Minibinder design against a Methylovulum DUF6156 family protein

Target sequence: MNDKPLMNDTTARYFLSYSSVKLPLKLVNEITEADLNYRNFYYRGYYDAAGQLLHCQKIVYNEEASEHHYRYDENGMLVWAQISEDDEVREIDL

Starting binder, 90 residues: DEQTAAERARAFAKQKENARDVYRVVKRRYQRLKNANYLIPDSNVEQMMAQYEELKEDADPSQMEQLQQILERLLPILNEELAALAARQQ

Predicted starting complex, target first:
């Protein structure tokens, strides 16, 4: 299945951590792709043009430990999340 | 003070989260070897995993350091054996 062309926010941004206690994650301590060499923990995030996090992955020892997908309403409020972790997927409607 | 204690608690929670995620990688890599009927030469691997399992839920900060050291020992061992398995399946 191909991604929609208008959703080509394919530029990944990389971060060392997150600061939020609730969803969506607020990724922090941004690093460059060159800084990924020999790092064992980081987040890879993809944002829309409005600066909202569309999805992100936690990368641990070159494996995806978790993946989050987010959808927002017209006011920028989170209305849906999907969390994939430990081969389990859960969805949260807000 | 309260602010510094809150910052330490958050840092510890993230440390626990990271250790949990690493151990899931360890378990996944171990399971791949077992599913392939690969005999892991280092006989301490299962003992180290069992030690981790015993402590993971209730570790204090000192014990968390011990758990992280266990994970750091396990990963190179399992990675080496997975590489050997991959070479044999060529």
């Amino acid at each position: 299945m191909n991604d929609k062309p208008l959703m080509n926010d394919t530029t990944a941004r990389y971060f060392l951590s997150y600061s939020s206690v609730k969803l969506p994650l607020k990724l922090v301590n941004e690093i460059t792709e060159a800084d990924l060499n020999y790092r064992n923990f980081y987040y890879r995030g993809y944002y829309d043009a409005a600066g909202q996090l569309l999805h992100c992955q936690k990368i641990v020892y070159n494996e995806e430990a978790s993946e989050h997908h987010y959808r927002y309403d017209e006011n920028g409020m989170l209305v849906w999340a999907q969390i994939s972790e430990d081969d389990e997927v859960r969805e949260i409607d807000l | 003070d309260e602010q510094t204690a809150a910052e330490r608690a958050r840092a510890f929670a993230k440390q626990k989260e990271n250790a949990r995620d690493v151990y899931r990688v360890v378990k996944r890599r171990y399971q791949r070897l077992k599913n392939a009927n690969y005999l892991i030469p280092d006989s301490n691997v299962e003992q180290m995993m069992a030690q981790y399992e015993e402590l993971k839920e209730d570790a204090d900060p000192s014990q968390m350091e011990q758990l992280q050291q266990i994970l750091e020992r396990l990963l190179p061992i399992l990675n080496e054996e997975l590489a050997a398995l991959a070479a044999r399946q060529q």

All structures and binding effects described here were computed, and none was measured in an experiment.

1. The first candidate made two changes to the starting binder, tyrosine in place of Lys14 and glutamine in place of Arg28, both in helix 1. It underperformed in silico, and the starting design remained the incumbent. Lys14 had lain against target Tyr18 and hydrogen bonded to its backbone and to target Ser17, while Arg28 had formed a salt bridge with target Glu63. The candidate could not be placed reliably on the target, so its new contacts were unknown, and either change could have been responsible.

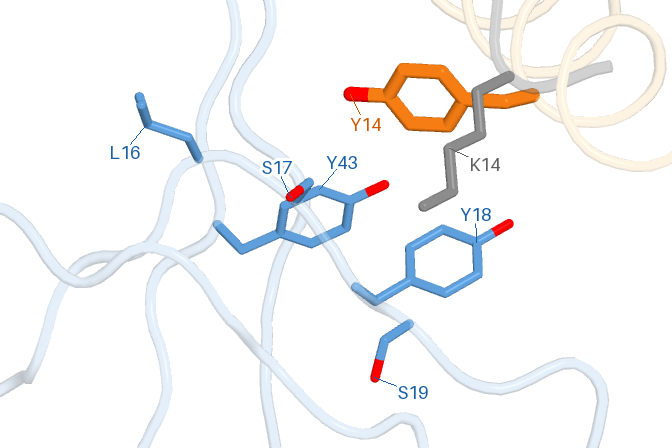
Tyrosine in place of binder Lys14 near target Ser17, Tyr18 and Ser19, with the old side chain gray, the new one orange and target residues blue. Each close-up shows one of several predicted models, with close polar atoms joined by dashes; the text goes by what most predictions agree on, which may be fewer bonds.

2. With glutamine in place of Lys14 as the only change, predicted binding was about level with the incumbent, which was retained. Gln14 kept the hydrogen bond to the backbone of target Tyr18, but lost the bond to Ser17 and the close packing with Tyr18. Binder Arg24 also packed less with target Glu85. An amide can donate a hydrogen bond without carrying a charge, so the result suggested that position 14 did not need to be positive.

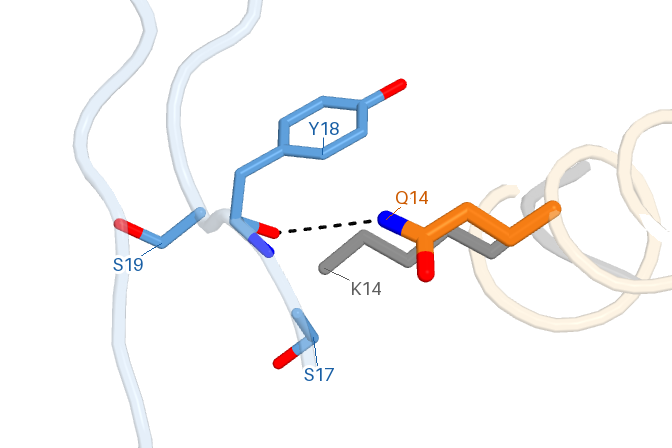
Glutamine in place of binder Lys14, with target Ser17, Tyr18 and Ser19.

3. Isoleucine in place of Asp21, in helix 1, gave a candidate expected to be a much weaker binder, and it was dropped. Asp21 had made a salt bridge with target Lys58 and rested against both that residue and Ala65, although it also sat near the like charge of target Glu85. No dependable complex emerged with isoleucine. A hydrocarbon side chain cannot pair with lysine, and the loss of that pairing probably outweighed any relief from repulsion.

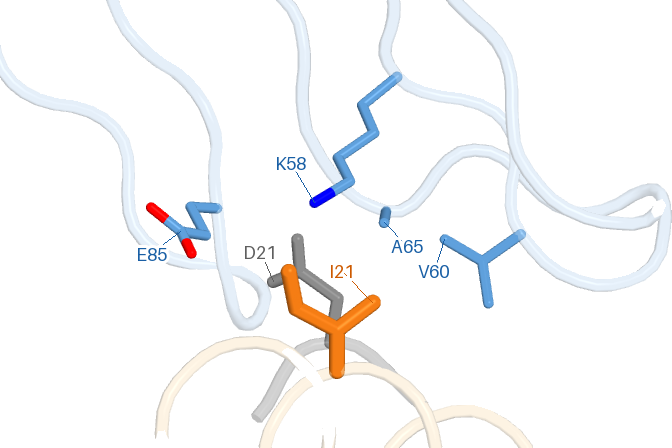
Isoleucine in place of binder Asp21, among target Lys58, Val60, Ala65 and Glu85.

4. Aspartate in place of binder Asn18 made little difference in silico and was not kept. The two side chains are nearly the same shape, and both lay against target Phe41. The hydrogen bond from Asn18 to target Lys58 became a salt bridge, but binder Lys14 lost its hydrogen bonds to Ser17 and the Tyr18 backbone. The gain and the losses may have cancelled.

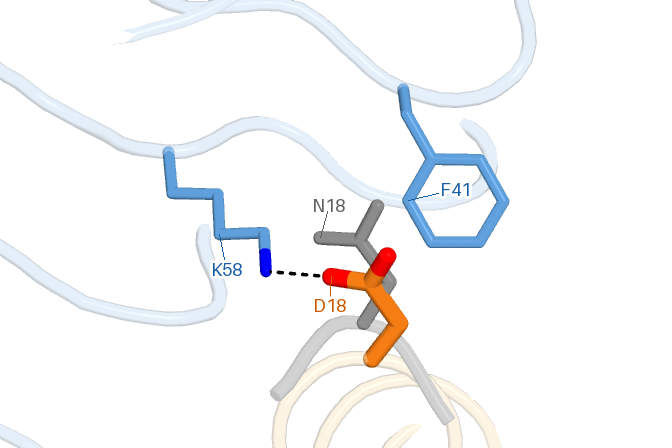
Aspartate in place of binder Asn18, beside target Phe41 and Lys58.

5. This candidate combined asparagine in place of Glu17 with isoleucine in place of Val22, both in helix 1. It was expected to be a weaker binder than the incumbent, and neither change was carried forward. Glu17 had hydrogen bonded to target Tyr18 and paired with Lys58, and Val22 had nestled against target Phe41, Val60 and Tyr61. The candidate's position on the target was uncertain. Asparagine is shorter than glutamate and uncharged, while isoleucine needs more room than valine, so either could have disturbed the fit.

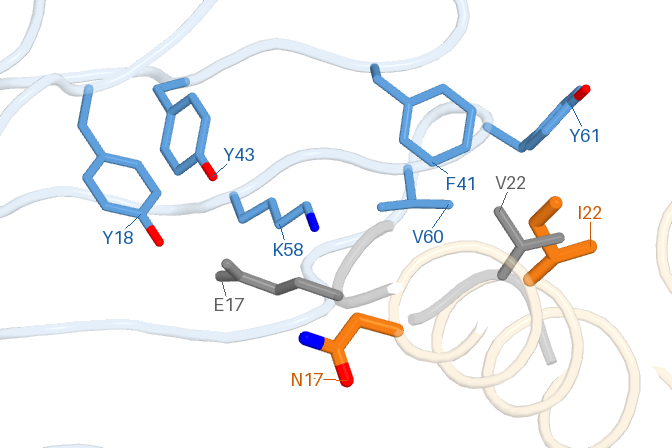
Asparagine in place of binder Glu17 and isoleucine in place of Val22, with target Tyr18, Phe41, Tyr43, Lys58, Val60 and Tyr61.

6. With glutamate in place of Ala9, early in helix 1, the candidate outperformed the starting design in silico by a wide margin and became the incumbent. Neither residue at position 9 made a lasting contact with the target. The differences appeared elsewhere: binder Glu72, in helix 3, now lay against target Tyr61 and hydrogen bonded to it, and binder Asp21 was no longer close to the like charge of target Glu85. A small shift in how the helices sat could have produced both, but the contacts did not show how Glu9 would cause it.

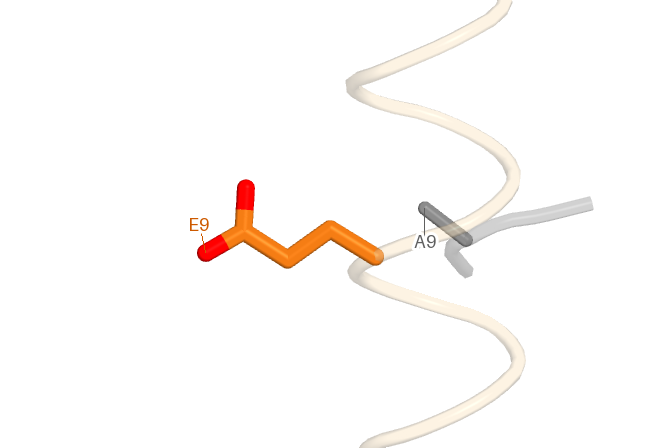
Glutamate in place of binder Ala9, with no target residue near enough to be drawn.

7. Aspartate in place of Asn18 was tried again, now alongside Glu9. The candidate underperformed badly in silico, and Asn18 stayed. As before, aspartate kept the contact with target Phe41 and made a salt bridge with Lys58. Binder Val22 gained contact with target Val60, but Asp21 lost it. Binder Lys14 also lost its hydrogen bond to the Tyr18 backbone, and Glu72 lost its recently formed bond to Tyr61. The cost seemed to lie in these surrounding contacts, for which the new salt bridge did not compensate.

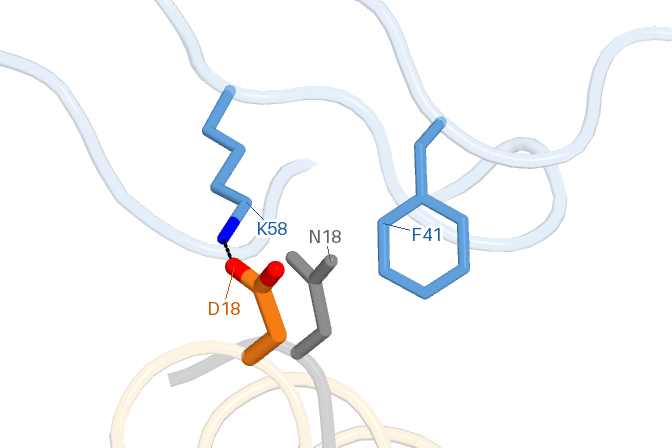
Aspartate in place of binder Asn18 in the Glu9 design, with target Phe41 and Lys58.

8. A much weaker binder was expected from glutamate in place of Lys14, and the incumbent stood. Lysine had touched target Tyr18 and hydrogen bonded to its backbone, whereas the glutamate candidate had no well-defined binding arrangement. Glutamine is similar in size and had been tolerated, which pointed to the carboxylate as the problem. It brings a negative charge and, unlike lysine or glutamine, cannot donate a hydrogen bond to a backbone carbonyl.

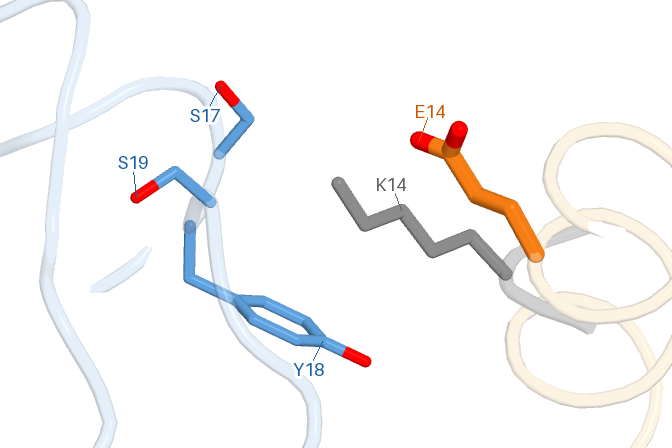
Glutamate in place of binder Lys14, near target Ser17, Tyr18 and Ser19.

9. Two aromatic residues went in together, tyrosine in place of Arg29 in helix 1 and tryptophan in place of Gln68 in helix 3. The candidate fell far behind the incumbent in silico and was discarded. Arg29 had hydrogen bonded to the backbone of target Tyr61 and formed a salt bridge with Glu63, while Gln68 had only grazed target Phe41. No trustworthy placement was obtained for the candidate. Loss of the arginine's polar contacts and crowding by tryptophan were both plausible, and could not be told apart.

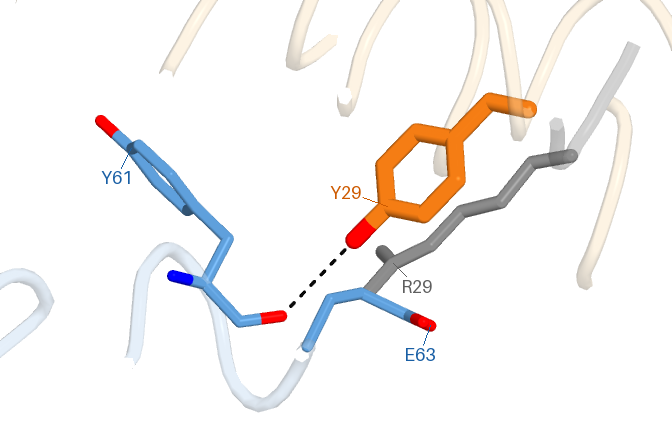
Tyrosine in place of binder Arg29, with target Tyr61 and Glu63.

10. Serine in place of Arg20, in helix 1, was expected to make a far weaker binder and was not adopted. Arginine had reached target Glu85 to form a salt bridge, but the short, neutral serine made no consistent contact with the target. Binder Arg28 picked up a hydrogen bond to the backbone of target Glu64, without rescuing the candidate. The acidic patch around Glu85 appeared to call for a long, positively charged partner.

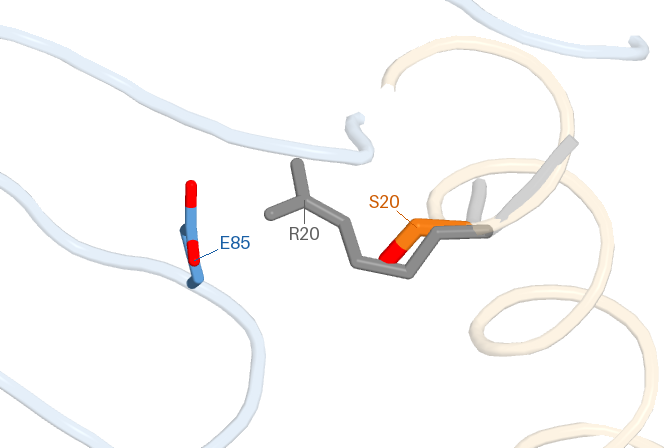
Serine in place of binder Arg20, with target Glu85.

11. Glycine in place of Asn18 was paired with isoleucine in place of Val25. This candidate underperformed heavily in silico, leaving the incumbent unchanged. Gly18 hardly reached target Phe41 and had no side chain to bond with Lys58. Ile25 lay against target Val60 and Glu63 just as valine had, and binder Arg28 again gained a hydrogen bond to the Glu64 backbone. The lost contacts, together with glycine's tendency to loosen helices, made position 18 the likelier cause, although neither change was tested alone.

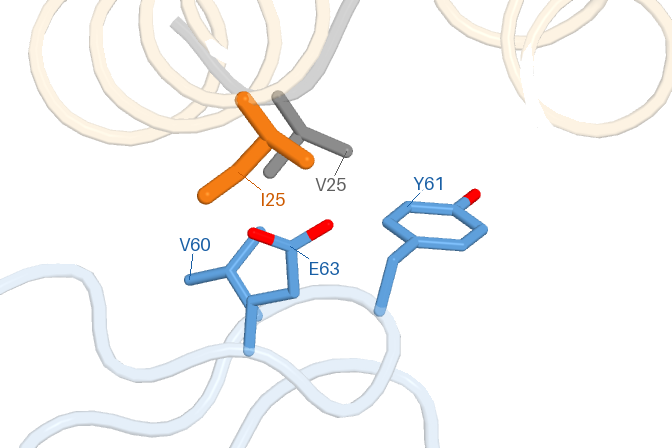
Isoleucine in place of binder Val25, with target Val60, Tyr61 and Glu63.

12. Glutamine in place of Lys14 returned, this time with alanine in place of Leu74 in helix 3. The candidate was expected to be a stronger binder and became the incumbent, carrying both changes along with Glu9. Gln14 reproduced the lysine's contacts, lying against target Tyr18 and hydrogen bonding to its backbone. Neither leucine nor alanine at position 74 engaged the target steadily. The contacts therefore did not explain the gain. Gln14 alone had been neutral, but on an earlier design, so neither change could be given the credit.

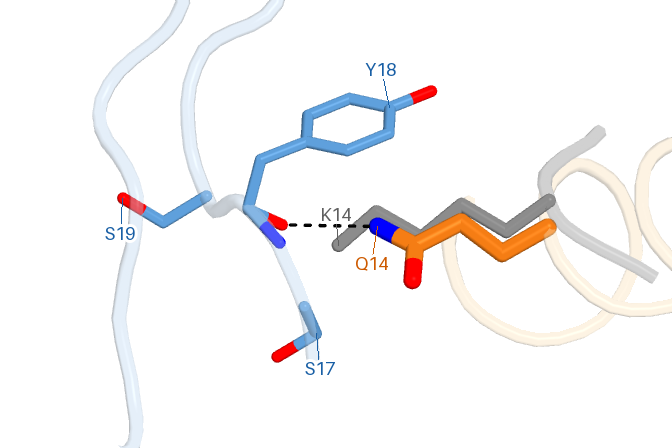
Glutamine in place of binder Lys14 in the Glu9 design, with target Ser17, Tyr18 and Ser19.

13. Tyrosine in place of Val22 left the candidate far below the incumbent in silico, and valine was retained. Val22 had fitted against the aromatic rings of target Phe41 and Tyr61. With tyrosine, the way the two proteins met could not be predicted with confidence. The site probably had room for a compact hydrophobic group but not for another ring, a reading also consistent with the setback in candidate 5, which included isoleucine here.

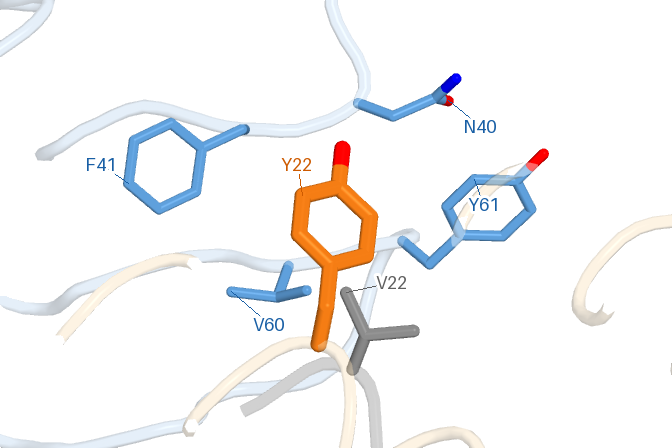
Tyrosine in place of binder Val22, with target Asn40, Phe41, Val60 and Tyr61.

14. On its own, glutamine in place of Arg28 was expected to give a weaker binder, and it was set aside. The salt bridge to target Glu63 gave way to a glancing contact. Glutamine is shorter than arginine and neutral, so it presumably lacked both the reach and the charge for this partner. The same change may have contributed to the decline in candidate 1.

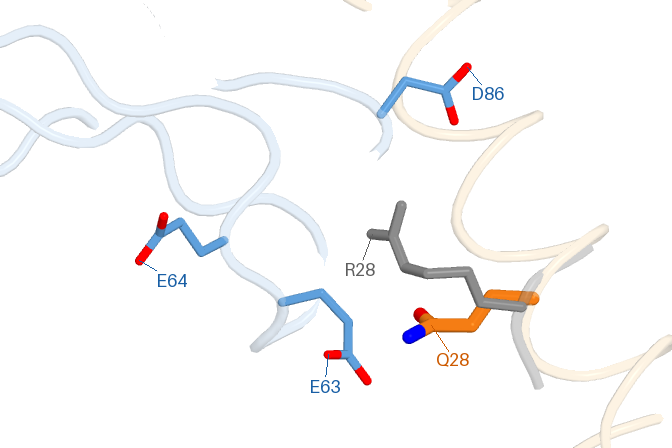
Glutamine in place of binder Arg28, with target Glu63, Glu64 and Asp86.

15. The candidate with glutamine in place of Asp21 underperformed sharply in silico and was not kept. Gln21 still touched target Val60 and Ala65 and also lay along Lys58, but the salt bridge to that lysine became a neutral hydrogen bond. Binder Gln14 and Glu17 both lost their hold on target Tyr18, and Glu17 came close to the like charge of target Glu85. New salt bridges from binder Arg20 to target Asp86 and from binder Arg24 to target Asp87 did not make up for this. Together with the isoleucine result, this suggested that a short, acidic residue at position 21 helped keep helix 1 in register.

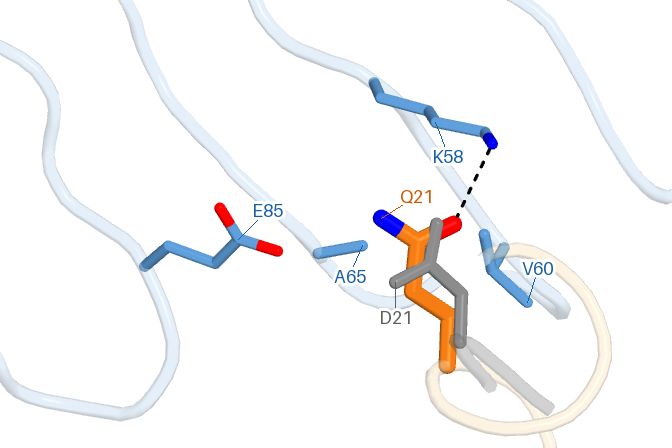
Glutamine in place of binder Asp21, among target Lys58, Val60, Ala65 and Glu85.

16. Aspartate in place of Asn18, now on the design carrying Glu9, Gln14 and Ala74, performed about as well as the incumbent in silico. Asn18 was retained. Aspartate again lay against target Phe41 and turned the hydrogen bond with Lys58 into a salt bridge, this time without disturbing other contacts. Across three backgrounds the extra charge had brought no predicted benefit, perhaps because binder Asp21 already paired with that lysine.

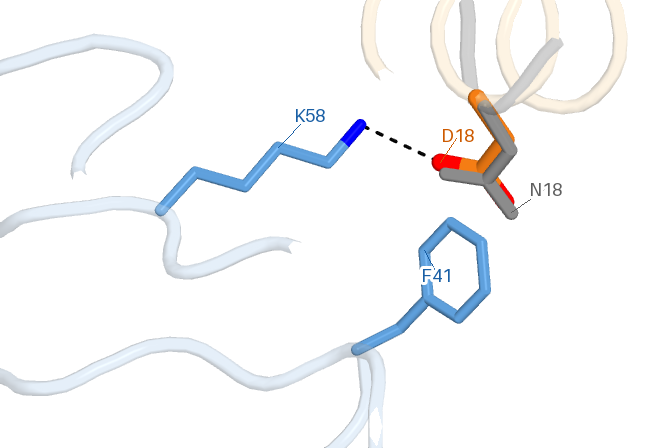
Aspartate in place of binder Asn18 in the Gln14 design, with target Phe41 and Lys58.

17. Leucine in place of Arg10, in helix 1, outperformed the incumbent in silico and was carried forward. Arg10 had touched target Ser19 and hydrogen bonded to the Tyr18 backbone, and leucine kept only the contact with Ser19. Further along the helix, however, binder Gln14 gained a hydrogen bond to target Ser17, while binder Glu17 gained a hydrogen bond to Tyr43 and a salt bridge with Lys58. The smaller, uncharged side chain may have let this end of the helix settle better against the target loop.

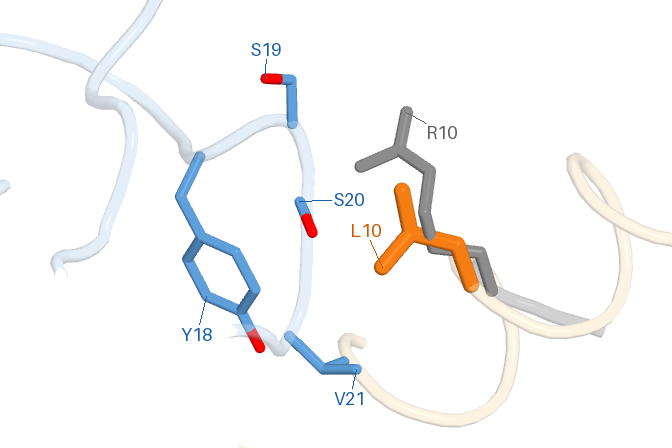
Leucine in place of binder Arg10, with target Tyr18, Ser19, Ser20 and Val21.

18. With methionine in place of Leu75, in helix 3, the candidate was expected to bind about as well as the incumbent, so leucine stayed. Both side chains rested against target Tyr61. They are hydrophobic and similar in volume, and the ring appeared to accept either.

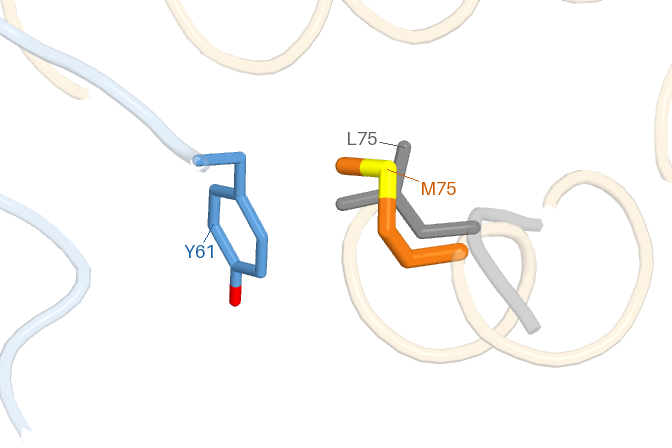
Methionine in place of binder Leu75, beside target Tyr61.

The best design overall was candidate 17, which differed from the start by Glu9, Leu10, Gln14 and Ala74. It was expected to be a much stronger binder than the starting design, and its interface was predicted with confidence.

Final binder: DEQTAAERELAFAQQKENARDVYRVVKRRYQRLKNANYLIPDSNVEQMMAQYEELKEDADPSQMEQLQQILERALPILNEELAALAARQQ

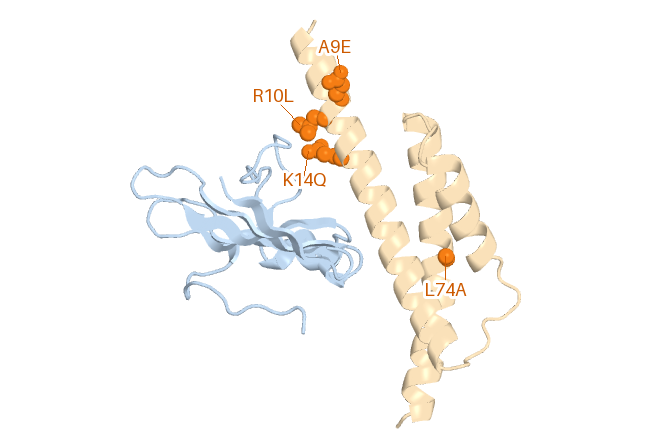
The whole final complex, with the target pale blue, the binder pale orange and the side chains that differ from the start shown as orange spheres.

The predictions favored a binder whose first helix carried most of the interface and matched the target's changing chemistry along its length. At the target loop from Ser17 to Ser19, they favored leucine over arginine at binder position 10 and a hydrogen bond donor, glutamine or lysine, at position 14. Around target Lys58, the preferred binder residues were Glu17, Asn18 and especially Asp21. Compact Val22 and Val25 covered the hydrophobic surface formed by target Phe41, Val60 and Tyr61, supported from helix 3 by Glu72 and by leucine or methionine at position 75.

For the target's acidic residues, the predictions favored long, positive side chains: binder Arg20 and Arg24 facing Glu85 and Asp86, and binder Arg28 and Arg29 facing Glu63. Of these four, only Arg20 and Arg28 were tested singly. Glu9 was strongly favored despite making no steady contact, and Ala74 was supported only in combination with Gln14. The changes to avoid, by these predictions, were glutamate at binder position 14, a bulky ring at 22, loss of the acid at 21 and loss of the arginine at 20 or 28. Aspartate at 18 was neutral at best, even though it added a salt bridge.